# Mutating an antibody Fv against a GIY-YIG domain protein

The surface this binder covers is a mostly helical patch on a GIY-YIG domain-containing protein from the Parcubacteria group. Arginines and lysines give it a strongly basic character, and among them lie aromatic rings and smaller, uncharged side chains. All structures and binding effects here are computed rather than measured, so they may be mistaken.

The target: MTKYFVYVLCNFERFYVGFTTNINRRLKEHGKAKLSHRNKNFSPVLIEIFFNKTDAKRRENYLKSFKGRATLKAMLRETLKEKEPS

The starting Fv: VH: EVQLVESGGGLVQPGGSLRLSCAASGFTVSNYFIHWVRQAPGKGLEWVAYINLDVNDIYYADSVKGRFTISADTSKNTAYLQMNSLRAEDTAVYYCARDNLWLSPVQPYSVYWGQGTLVTVSS VL: DIQMTQSPSSLSASVGDRVTITCRASQSVEYELAWYQQKPGKAPKLLIYSADILASGVPSRFSGSRSGTDFTLTISSLQPEDFATYYCQQEYKAPLTFGQGTKVEIK

Folding the sequences together gives this model.
């Protein structure tokens, strides 16, 4: 059964939403890119697993929308508090 | 049971002000997107503004930006639309609507609408 | 702003007809498009969300589809209660623009 992953990385200010069938490889790729200007300080905060590709792609697209950002803020309220500079 | 009740509509002169209320029951107003949508007599739907206090997100249509202010009072569980510098083209039925956050696949998307309140801007 | 161009502006059809209404976005909205039905004097009613997902309690004769930035609402067999005005709305990016509406009249 193929697994389809929708994952979310976050720094203090922004979300990055991505899609992959190989989450371990993809997270390693983002870990290597952490030192680049583009991906500075992003770390994983949410991984959702789907067993249908269309469902996963729709979720990815939703989470990239303005409502998706609001959804992520509501779901991850405590996680985001931990990431704030004091 | 989710309900939204608009009030505060009426007749006002151009340049005047009105405050519309959207009283909510069955949910906490600050946790959702609350929208104002208007419809001029015989015309189509026009989105006006939204607020979600939980994520501190507010947006206005260009036609009302600078004149209208959307807000919410959590203690009264009510959203508001403060309308200033009213113009004839603001004449419409104003609806408030709750837009559901799509938090999981088992929580279906839904939208709840109030009954609308008429605002007439006329000399 | 994303413009939503809806067509036709009105149509007349008989009970039992297949009715198709289209909506075109001026730029990509992905699947973030809703279809509403509105009867005179009433608030709009959600029919379709996410381009092609039927809202709860909506008859299966209604369906939605997407091809790029083109969206279609289809009523497979028009019923007397389907006499209404239909609106698309993009929900991808504020301002959350509506199409101009399509009035469906029963012959």
């Amino acid at each position: 059964m193929t697994k389809y992953f929708v994952y979310v990385l976050c720094n203090f200010e922004r979300f990055y939403v991505g899609f992959t069938t190989n989450i371990n490889r993809r997270l390693k790729e983002h870990g290597k890119a952490k030192l680049s200007h583009r991906n500075k300080n992003f770390s994983p905060v949410l991984i959702e697993i789907f067993f249908n590709k269309t469902d996963a792609k729709r979720r990815e697209n939703y989470l990239k929308s303005f409502k998706g950002r609001a959804t992520l803020k509501a779901m991850l309220r405590e996680t985001l508090k931990e990431k704030e500079p004091s | 049971e989710v309900q939204l009740v608009e009030s505060g509509g009426g007749l006002v002169q151009p340049g005047g002000s009105l405050r519309l209320s959207c009283a909510a029951s069955g949910f906490t107003v600050s946790n959702y997107f609350i929208h104002w949508v208007r419809q001029a007599p015989g015309k189509g739907l026009e989105w006006v503004a939204y607020i979600n206090l939980d994520v501190n997100d507010i947006y206005y249509a260009d036609s009302v930006k600078g004149r209208f202010t959307i807000s919410a009072d959590t203690s009264k569980n009510t959203a508001y639309l403060q309308m200033n510098s009213l113009r004839a083209e603001d004449t419409a039925v104003y609806y408030c609507a709750r837009d559901n956050l799509w938090l999981s696949p088992v929580q279906p998307y839904s939208v709840y609408w109030g009954q609308g309140t008429l605002v007439t801007v006329s000399s | 702003d994303i413009q939503m161009t809806q067509s036709p502006s009105s149509l007349s059809a008989s009970v039992g007809d297949r009715v198709t209404i289209t909506c075109r976005a001026s730029q990509s909205v992905e699947y973030e498009l809703a279809w509403y039905q509105q009867k005179p004097g009433k608030a709009p009613k959600l029919l379709i969300y996410s381009a092609d997902i039927l809202a709860s309690g909506v008859p299966s004769r209604f369906s939605g589809s997407r091809s790029g930035t083109d969206f279609t609402l289809t009523i497979s067999s028009l019923q007397p209660e389907d006499f209404a005005t239909y609106y698309c709305q993009q929900e991808y990016k504020a301002p959350l623009t509506f199409g101009q509406g399509t009035k469906v009249e029963i012959k």

Numbering is sequential along each chain and follows no antibody scheme. Binder residues are marked heavy or light, and each mutant is compared with its parent, the best design up to that point.

## 1. Light E30Q/Y31H

With light E30Q/Y31H, the mutant ranks about level with the starting Fv, which remains the parent. These CDR-L1 mutations remove a negative charge and exchange a phenol for a smaller imidazole. Neither design settles reliably on the target, so there are no contacts to interpret.

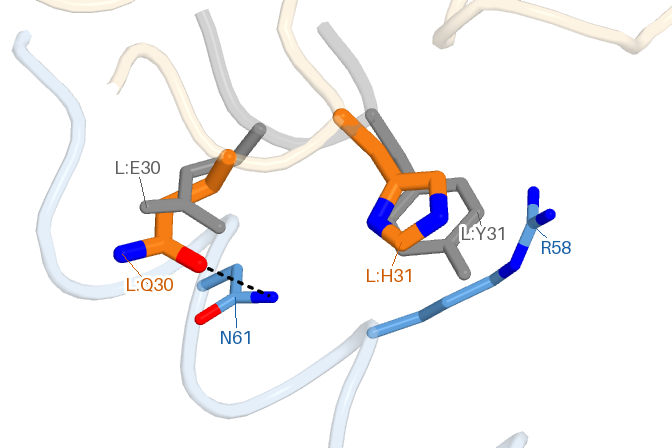
Light E30Q/Y31H beside target Arg58 and Asn61, with old side chains in gray, new ones in orange and target residues in blue. Only one of the repeated predictions is pictured each time, with dashes for its possible hydrogen bonds; the discussion ignores those that don't recur across predictions.

## 2. Heavy F33W/L103D

Heavy F33W/L103D is expected to hurt, and the parent stays. One mutation enlarges an aromatic ring in CDR-H1, while the other puts a carboxylate in place of a hydrophobic side chain in CDR-H3. The binder's placement is uncertain both before and after, so contacts cannot explain the loss or assign it to either mutation.

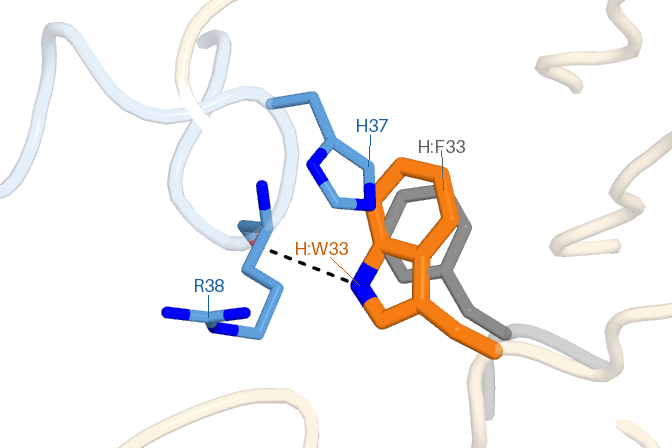
Heavy F33W with target His37 and Arg38, the parent superposed on the mutant's pose.

## 3. Light E32Q

The predicted effect of light E32Q is positive, and this mutant becomes the parent. The Fv now takes up a credible position, with light Gln32 of CDR-L1 resting against target Ser65.

Glutamine keeps the length of glutamate but drops the charge. Although the patch is basic overall, the immediate neighbor here is a neutral serine, and an amide probably costs less to shield from water than an unpaired carboxylate. That is only an inference, since the earlier design offers no dependable contacts for comparison.

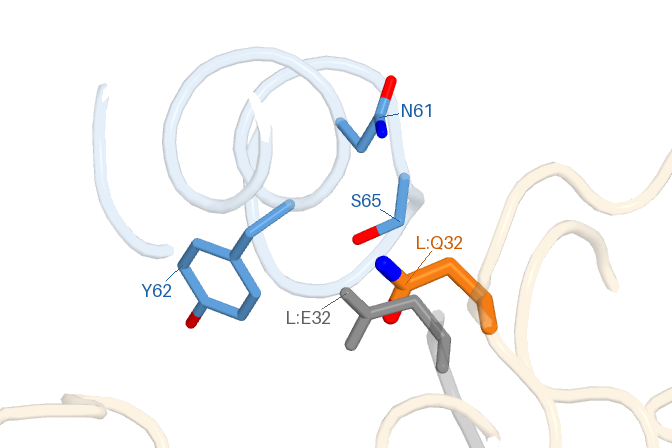
Light E32Q among target Asn61, Tyr62 and Ser65.

## 4. Heavy N100F/L101Y

Heavy N100F/L101Y, a pair of neighboring mutations in CDR-H3, ranks better and is carried forward. Heavy Phe100 only grazes target Lys67, as the asparagine did. More changes next door: heavy Leu101 lay against target Ala70 and made backbone hydrogen bonds to Tyr62 and Thr71, whereas heavy Tyr101 gives up those bonds and spreads across Lys67, Ala70 and Thr71.

The broader contact may make up for the lost bonds in this version of the loop, but the two mutations arrive together and neither can be credited alone.

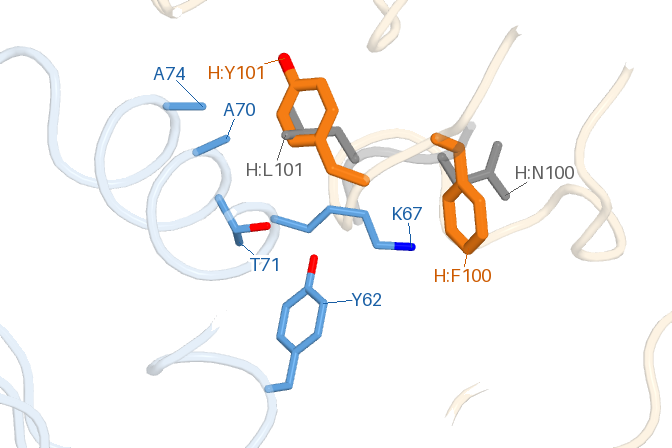
Heavy N100F/L101Y facing target Tyr62, Lys67, Ala70, Thr71 and Ala74.

## 5. Heavy F100N/W102P

Heavy F100N/W102P is expected to help, making it the new parent. The restored heavy Asn100 forms a backbone hydrogen bond to target Lys67. Heavy Trp102 had leaned on target Thr71 and Met75, and the proline that replaces it makes backbone hydrogen bonds to Tyr62 and Thr71.

The rest of CDR-H3 adjusts. Heavy Leu103 gains a backbone hydrogen bond to target Arg59 and nestles against Thr71, which heavy Tyr101 releases. Heavy Tyr109 trades its hydrogen bond to target Lys67 for side-chain packing. Proline restricts the backbone and may hold the loop in a shape that presents its carbonyls well, though its contribution is not separated from that of the asparagine.

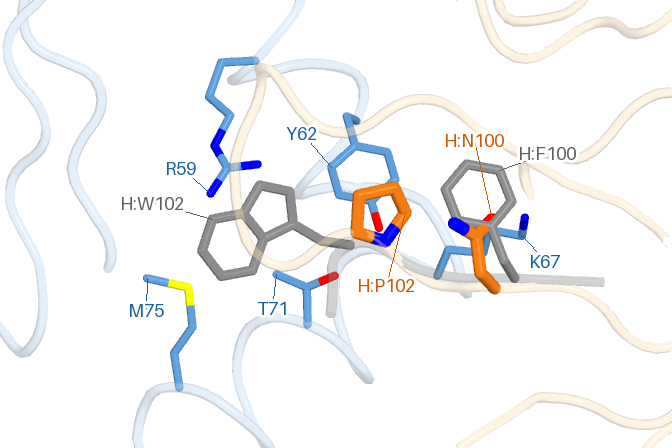
Heavy F100N/W102P with target Arg59, Tyr62, Lys67, Thr71 and Met75.

## 6. Light A94I

For light A94I the predicted effect is neutral, so the alanine is kept. This CDR-L3 position had no lasting contact, and the larger isoleucine merely brushes target Phe66. It appears to lie at the rim, where extra hydrophobic bulk buries too little surface to matter.

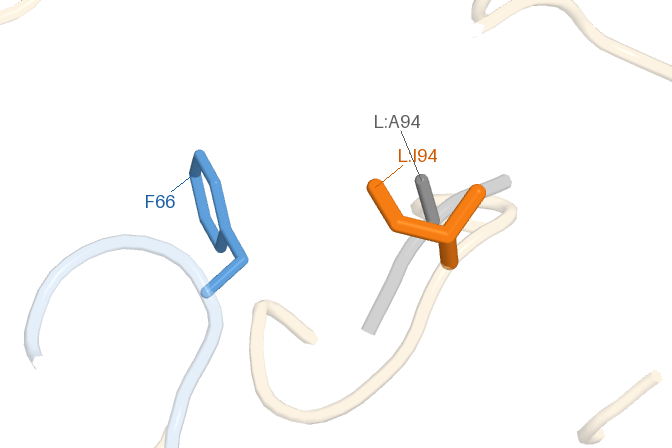
Light A94I and target Phe66.

## 7. Heavy F33V

Heavy F33V ranks worse than the parent and is dropped. The phenylalanine in CDR-H1 covers target Phe66, Lys67 and Ala70, while valine holds on to none of them. Heavy His35 also loses target Phe66, and heavy Pro102 loses its backbone hydrogen bond to Tyr62.

In CDR-H2, heavy Val55 picks up target Ala74 and heavy Asp57 forms a salt bridge with Lys73, but these gains do not make up the difference. The likely explanation is that, with the surrounding residues unchanged, the ring fills a space that valine cannot.

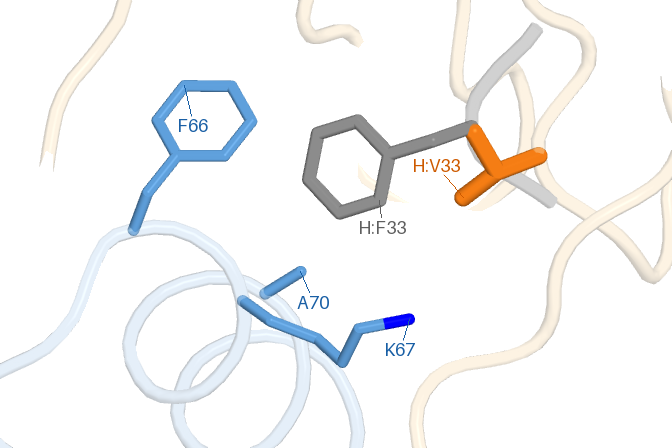
Heavy F33V opposite target Phe66, Lys67 and Ala70.

## 8. Heavy V106G

Heavy V106G is expected to make little difference, and the parent is unchanged. Neither valine nor glycine at this CDR-H3 position keeps in touch with the target. Heavy Tyr101 regains target Thr71, with no evident benefit. The loop seems to tolerate the loss of this side chain.

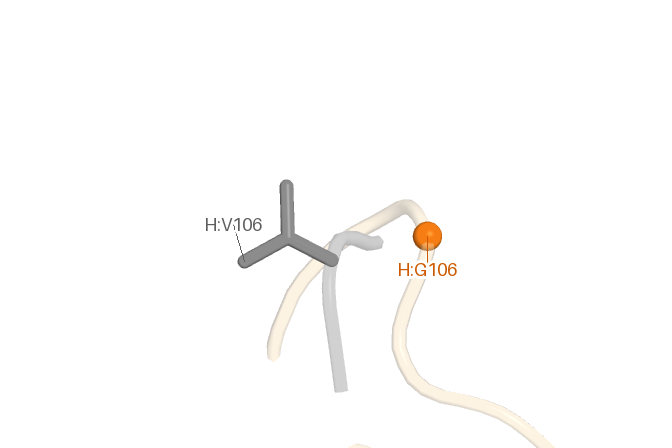
Heavy V106G, with no target residue near enough to be drawn.

## 9. Light D52Y/E91L

The predicted effect of light D52Y/E91L is strongly negative, and both acids stay in the parent. Light Asp52 in CDR-L2 had a salt bridge with target Arg58, and tyrosine offers no steady contact in its place. In CDR-L3, light Leu91 sits against target Phe66, where the glutamate only skimmed Ser65 and Phe66.

Light Tyr31 also loses target Arg58, heavy Leu103 its backbone hydrogen bond to Arg59, and heavy Tyr109 its packing with Lys67. Heavy Val55 and Asp57 again reach target Ala74 and Lys73. Losing the Arg58 salt bridge is a plausible cause of the drop, although the leucine could share the responsibility.

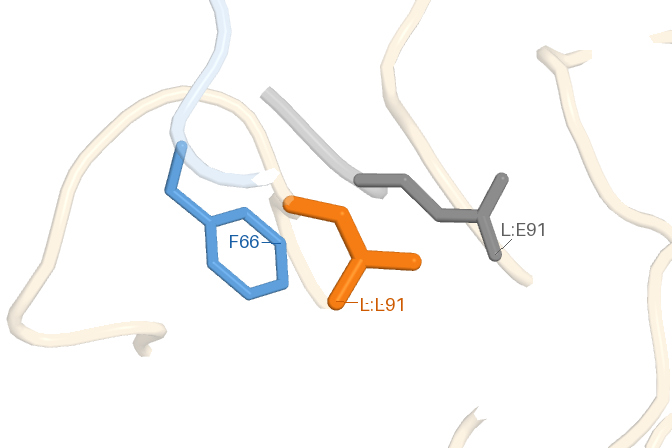
Light E91L next to target Phe66.

## 10. Heavy F33A/D54G/S104F/Y109T

Heavy F33A/D54G/S104F/Y109T ranks about the same as the parent and is not taken up. Heavy Ala33 loses all the contacts of the ring, and heavy His35 again leaves target Phe66. Heavy Gly54 keeps the backbone hydrogen bond to target Arg77 but cannot form the aspartate's salt bridge. Heavy Thr109 just reaches target Lys67, where tyrosine lay against both Tyr62 and Lys67. Heavy Phe104, like the serine, only grazes target Arg59.

In return, heavy Tyr59 meets target Phe66, heavy Val55 meets Ala74, and heavy Asp57 pairs with Lys73. These may compensate, but the contacts do not fully explain why so many losses cost so little. Heavy Phe33 is evidently dispensable in at least one setting.

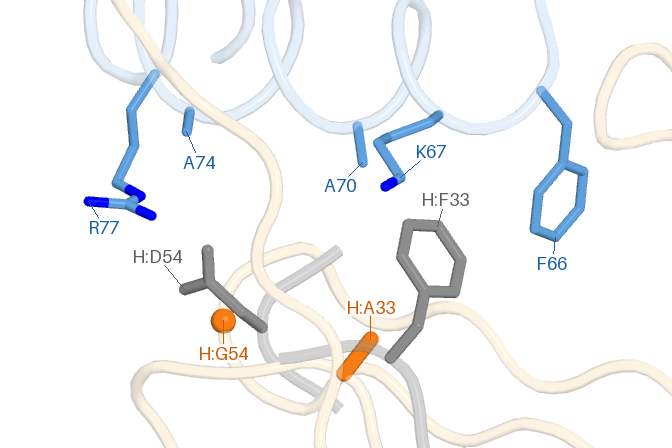
Heavy F33A/D54G with target Phe66, Lys67, Ala70, Ala74 and Arg77.

## 11. Heavy D57E/V106G and light E30L/Y31S

Heavy D57E/V106G together with light E30L/Y31S ranks better, and all four mutations pass into the new parent. Heavy Asp57 had no stable partner in the old parent, whereas glutamate, one methylene longer, forms salt bridges with both target Arg69 and Lys73. Heavy Gly106 stays clear of the target.

Light Leu30 keeps the glutamate's contact with target Asn61 and adds Lys64, whose long aliphatic stem can suit a leucine. Light Ser31 gives up the tyrosine's contact with target Arg58 and only brushes Asn61. The new salt bridges are an attractive explanation, but the light-chain mutations may contribute too. Only heavy V106G has been tried alone, and it was neutral.

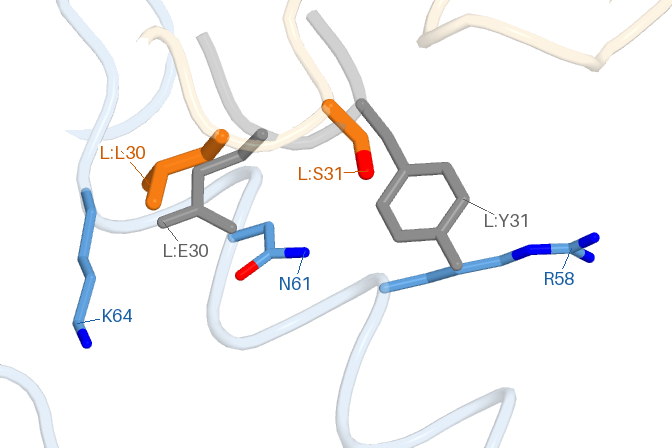
Light E30L/Y31S alongside target Arg58, Asn61 and Lys64.

## 12. Heavy E57W/P105R

Heavy E57W/P105R is expected to hurt and is set aside. Heavy Trp57 lies against target Arg69 and Ala70, but both of the glutamate's salt bridges are gone. Heavy Pro105 had rested on target Phe50 and Arg59. The arginine keeps Phe50 and turns to target Asp55, forming a salt bridge there.

Heavy Leu103 loses its backbone hydrogen bond to target Arg59, heavy His35 loses Phe66, and heavy Tyr109 loses Tyr62. Heavy Asp99 and Tyr109 gain contacts with target Lys67. Either the lost charge pairing in CDR-H2 or a disturbed CDR-H3 could account for the result.

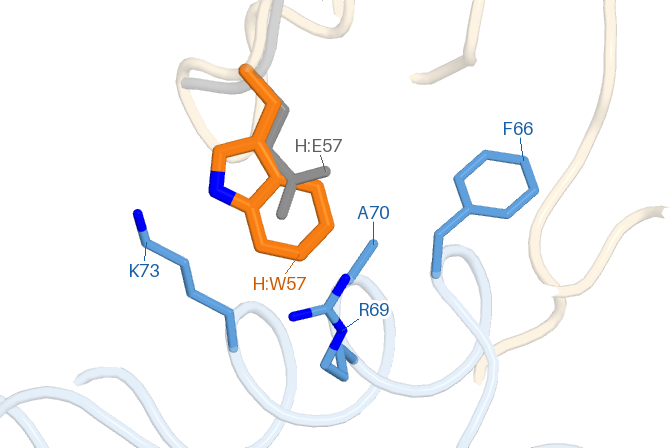
Heavy E57W with target Phe66, Arg69, Ala70 and Lys73.

## 13. Heavy Y50V/D99G/Y101H/P105N

For heavy Y50V/D99G/Y101H/P105N the predicted effect is negative, so the parent stands. Heavy Val50 lacks the tyrosine's contact with target Phe66, and heavy Gly99 lacks the aspartate's salt bridge with Lys67. Heavy His101 leaves target Ala70 and glances off Lys64, while heavy Asn105 leaves Phe50 and Arg59 for faint contacts with Arg14 and Phe15.

The whole Fv sits differently on the target. Removing several anchors at once probably unseats it, and the individual costs cannot be untangled.

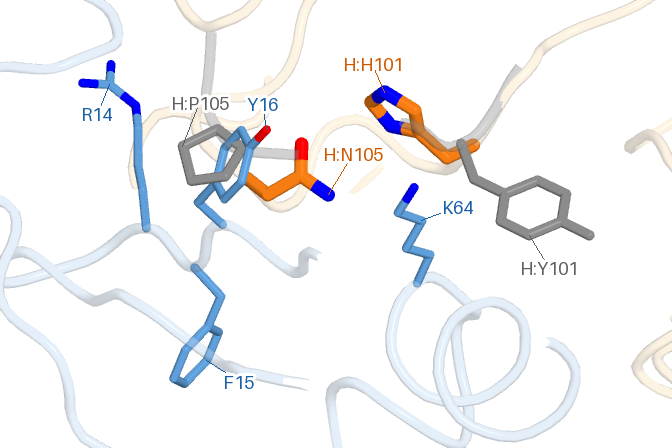
Heavy Y101H/P105N with target Arg14, Phe15, Tyr16 and Lys64, the parent superposed on the mutant's pose.

## 14. Heavy S104K

Heavy S104K ranks far worse and is not kept. The serine in CDR-H3 only grazes target Arg59, yet with lysine the Fv no longer has a well-defined placement. Size alone is an unlikely cause, because phenylalanine was tolerated here among the mutations of mutant 10. Repulsion between the lysine and target Arg59, on an already basic surface, is the more plausible reading.

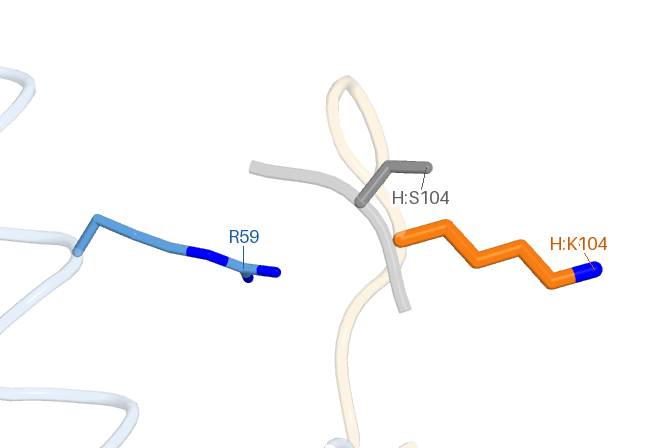
Heavy S104K and target Arg59, the mutant superposed on the parent's pose.

## 15. Heavy Y101L

Heavy Y101L is expected to neither help nor hurt, and the tyrosine remains. The tyrosine sits on target Ala70, while leucine touches both Ala70 and Thr71. Heavy Val55 gains target Ala74 and heavy Tyr59 hydrogen bonds to Arg69, as heavy His35 loses Phe66. Whatever the tyrosine may have offered in mutant 4, either side chain seems to serve in the present loop.

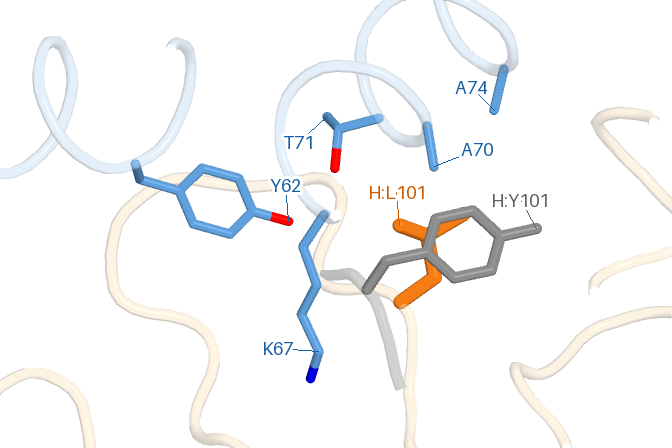
Heavy Y101L with target Tyr62, Lys67, Ala70, Thr71 and Ala74.

## What the target wants from a binder

The best design is mutant 11, which carries heavy D57E/L101Y/W102P/V106G and light E30L/Y31S/E32Q. It ranks far better than the starting Fv, and its predicted interface is moderately confident.

Its sequence: VH: EVQLVESGGGLVQPGGSLRLSCAASGFTVSNYFIHWVRQAPGKGLEWVAYINLDVNEIYYADSVKGRFTISADTSKNTAYLQMNSLRAEDTAVYYCARDNYPLSPGQPYSVYWGQGTLVTVSS VL: DIQMTQSPSSLSASVGDRVTITCRASQSVLSQLAWYQQKPGKAPKLLIYSADILASGVPSRFSGSRSGTDFTLTISSLQPEDFATYYCQQEYKAPLTFGQGTKVEIK

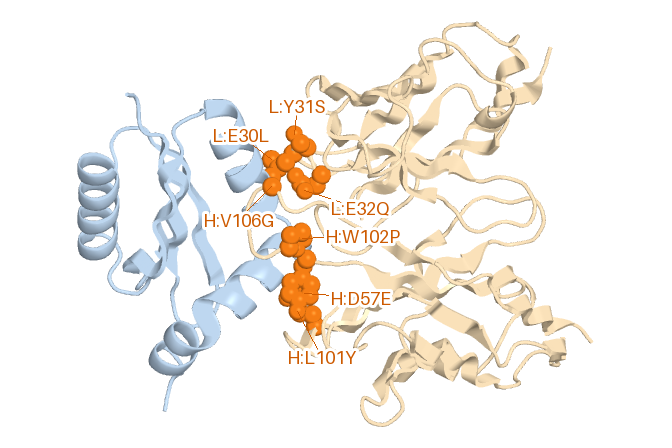
The final complex, with the target in pale blue, the binder in pale orange and the side chains that differ from the start as orange spheres.

The predictions favor acids placed where they can reach a basic partner: light Asp52 for target Arg58, heavy Asp99 for Lys67, heavy Asp54 for Arg77, and the longer heavy Glu57 for Arg69 and Lys73. Most of this evidence comes from combined mutations, and the Arg77 salt bridge was lost in one mutant at no net cost. Beside target Ser65, a neutral glutamine is preferred to glutamate at light 32.

They also favor aromatic and hydrophobic side chains around target Phe66, supplied by heavy Phe33, His35 and Tyr50 and light Leu96, with light Tyr92 adding a main-chain hydrogen bond. Along CDR-H3, heavy Asn100, Pro102 and Leu103 make backbone hydrogen bonds to target Lys67, Tyr62, Thr71 and Arg59. Heavy Pro105 covers target Phe50 and Arg59, and heavy Tyr109 covers Tyr62 and Lys67. Heavy 101 accepts tyrosine or leucine over target Ala70, and heavy 106 and light 94 are indifferent to the substitutions tried.

The predictions argue against shrinking heavy Phe33 on its own, against combinations that trade salt-bridging acids for bulky uncharged residues, and most clearly against a lysine at heavy 104, next to target Arg59.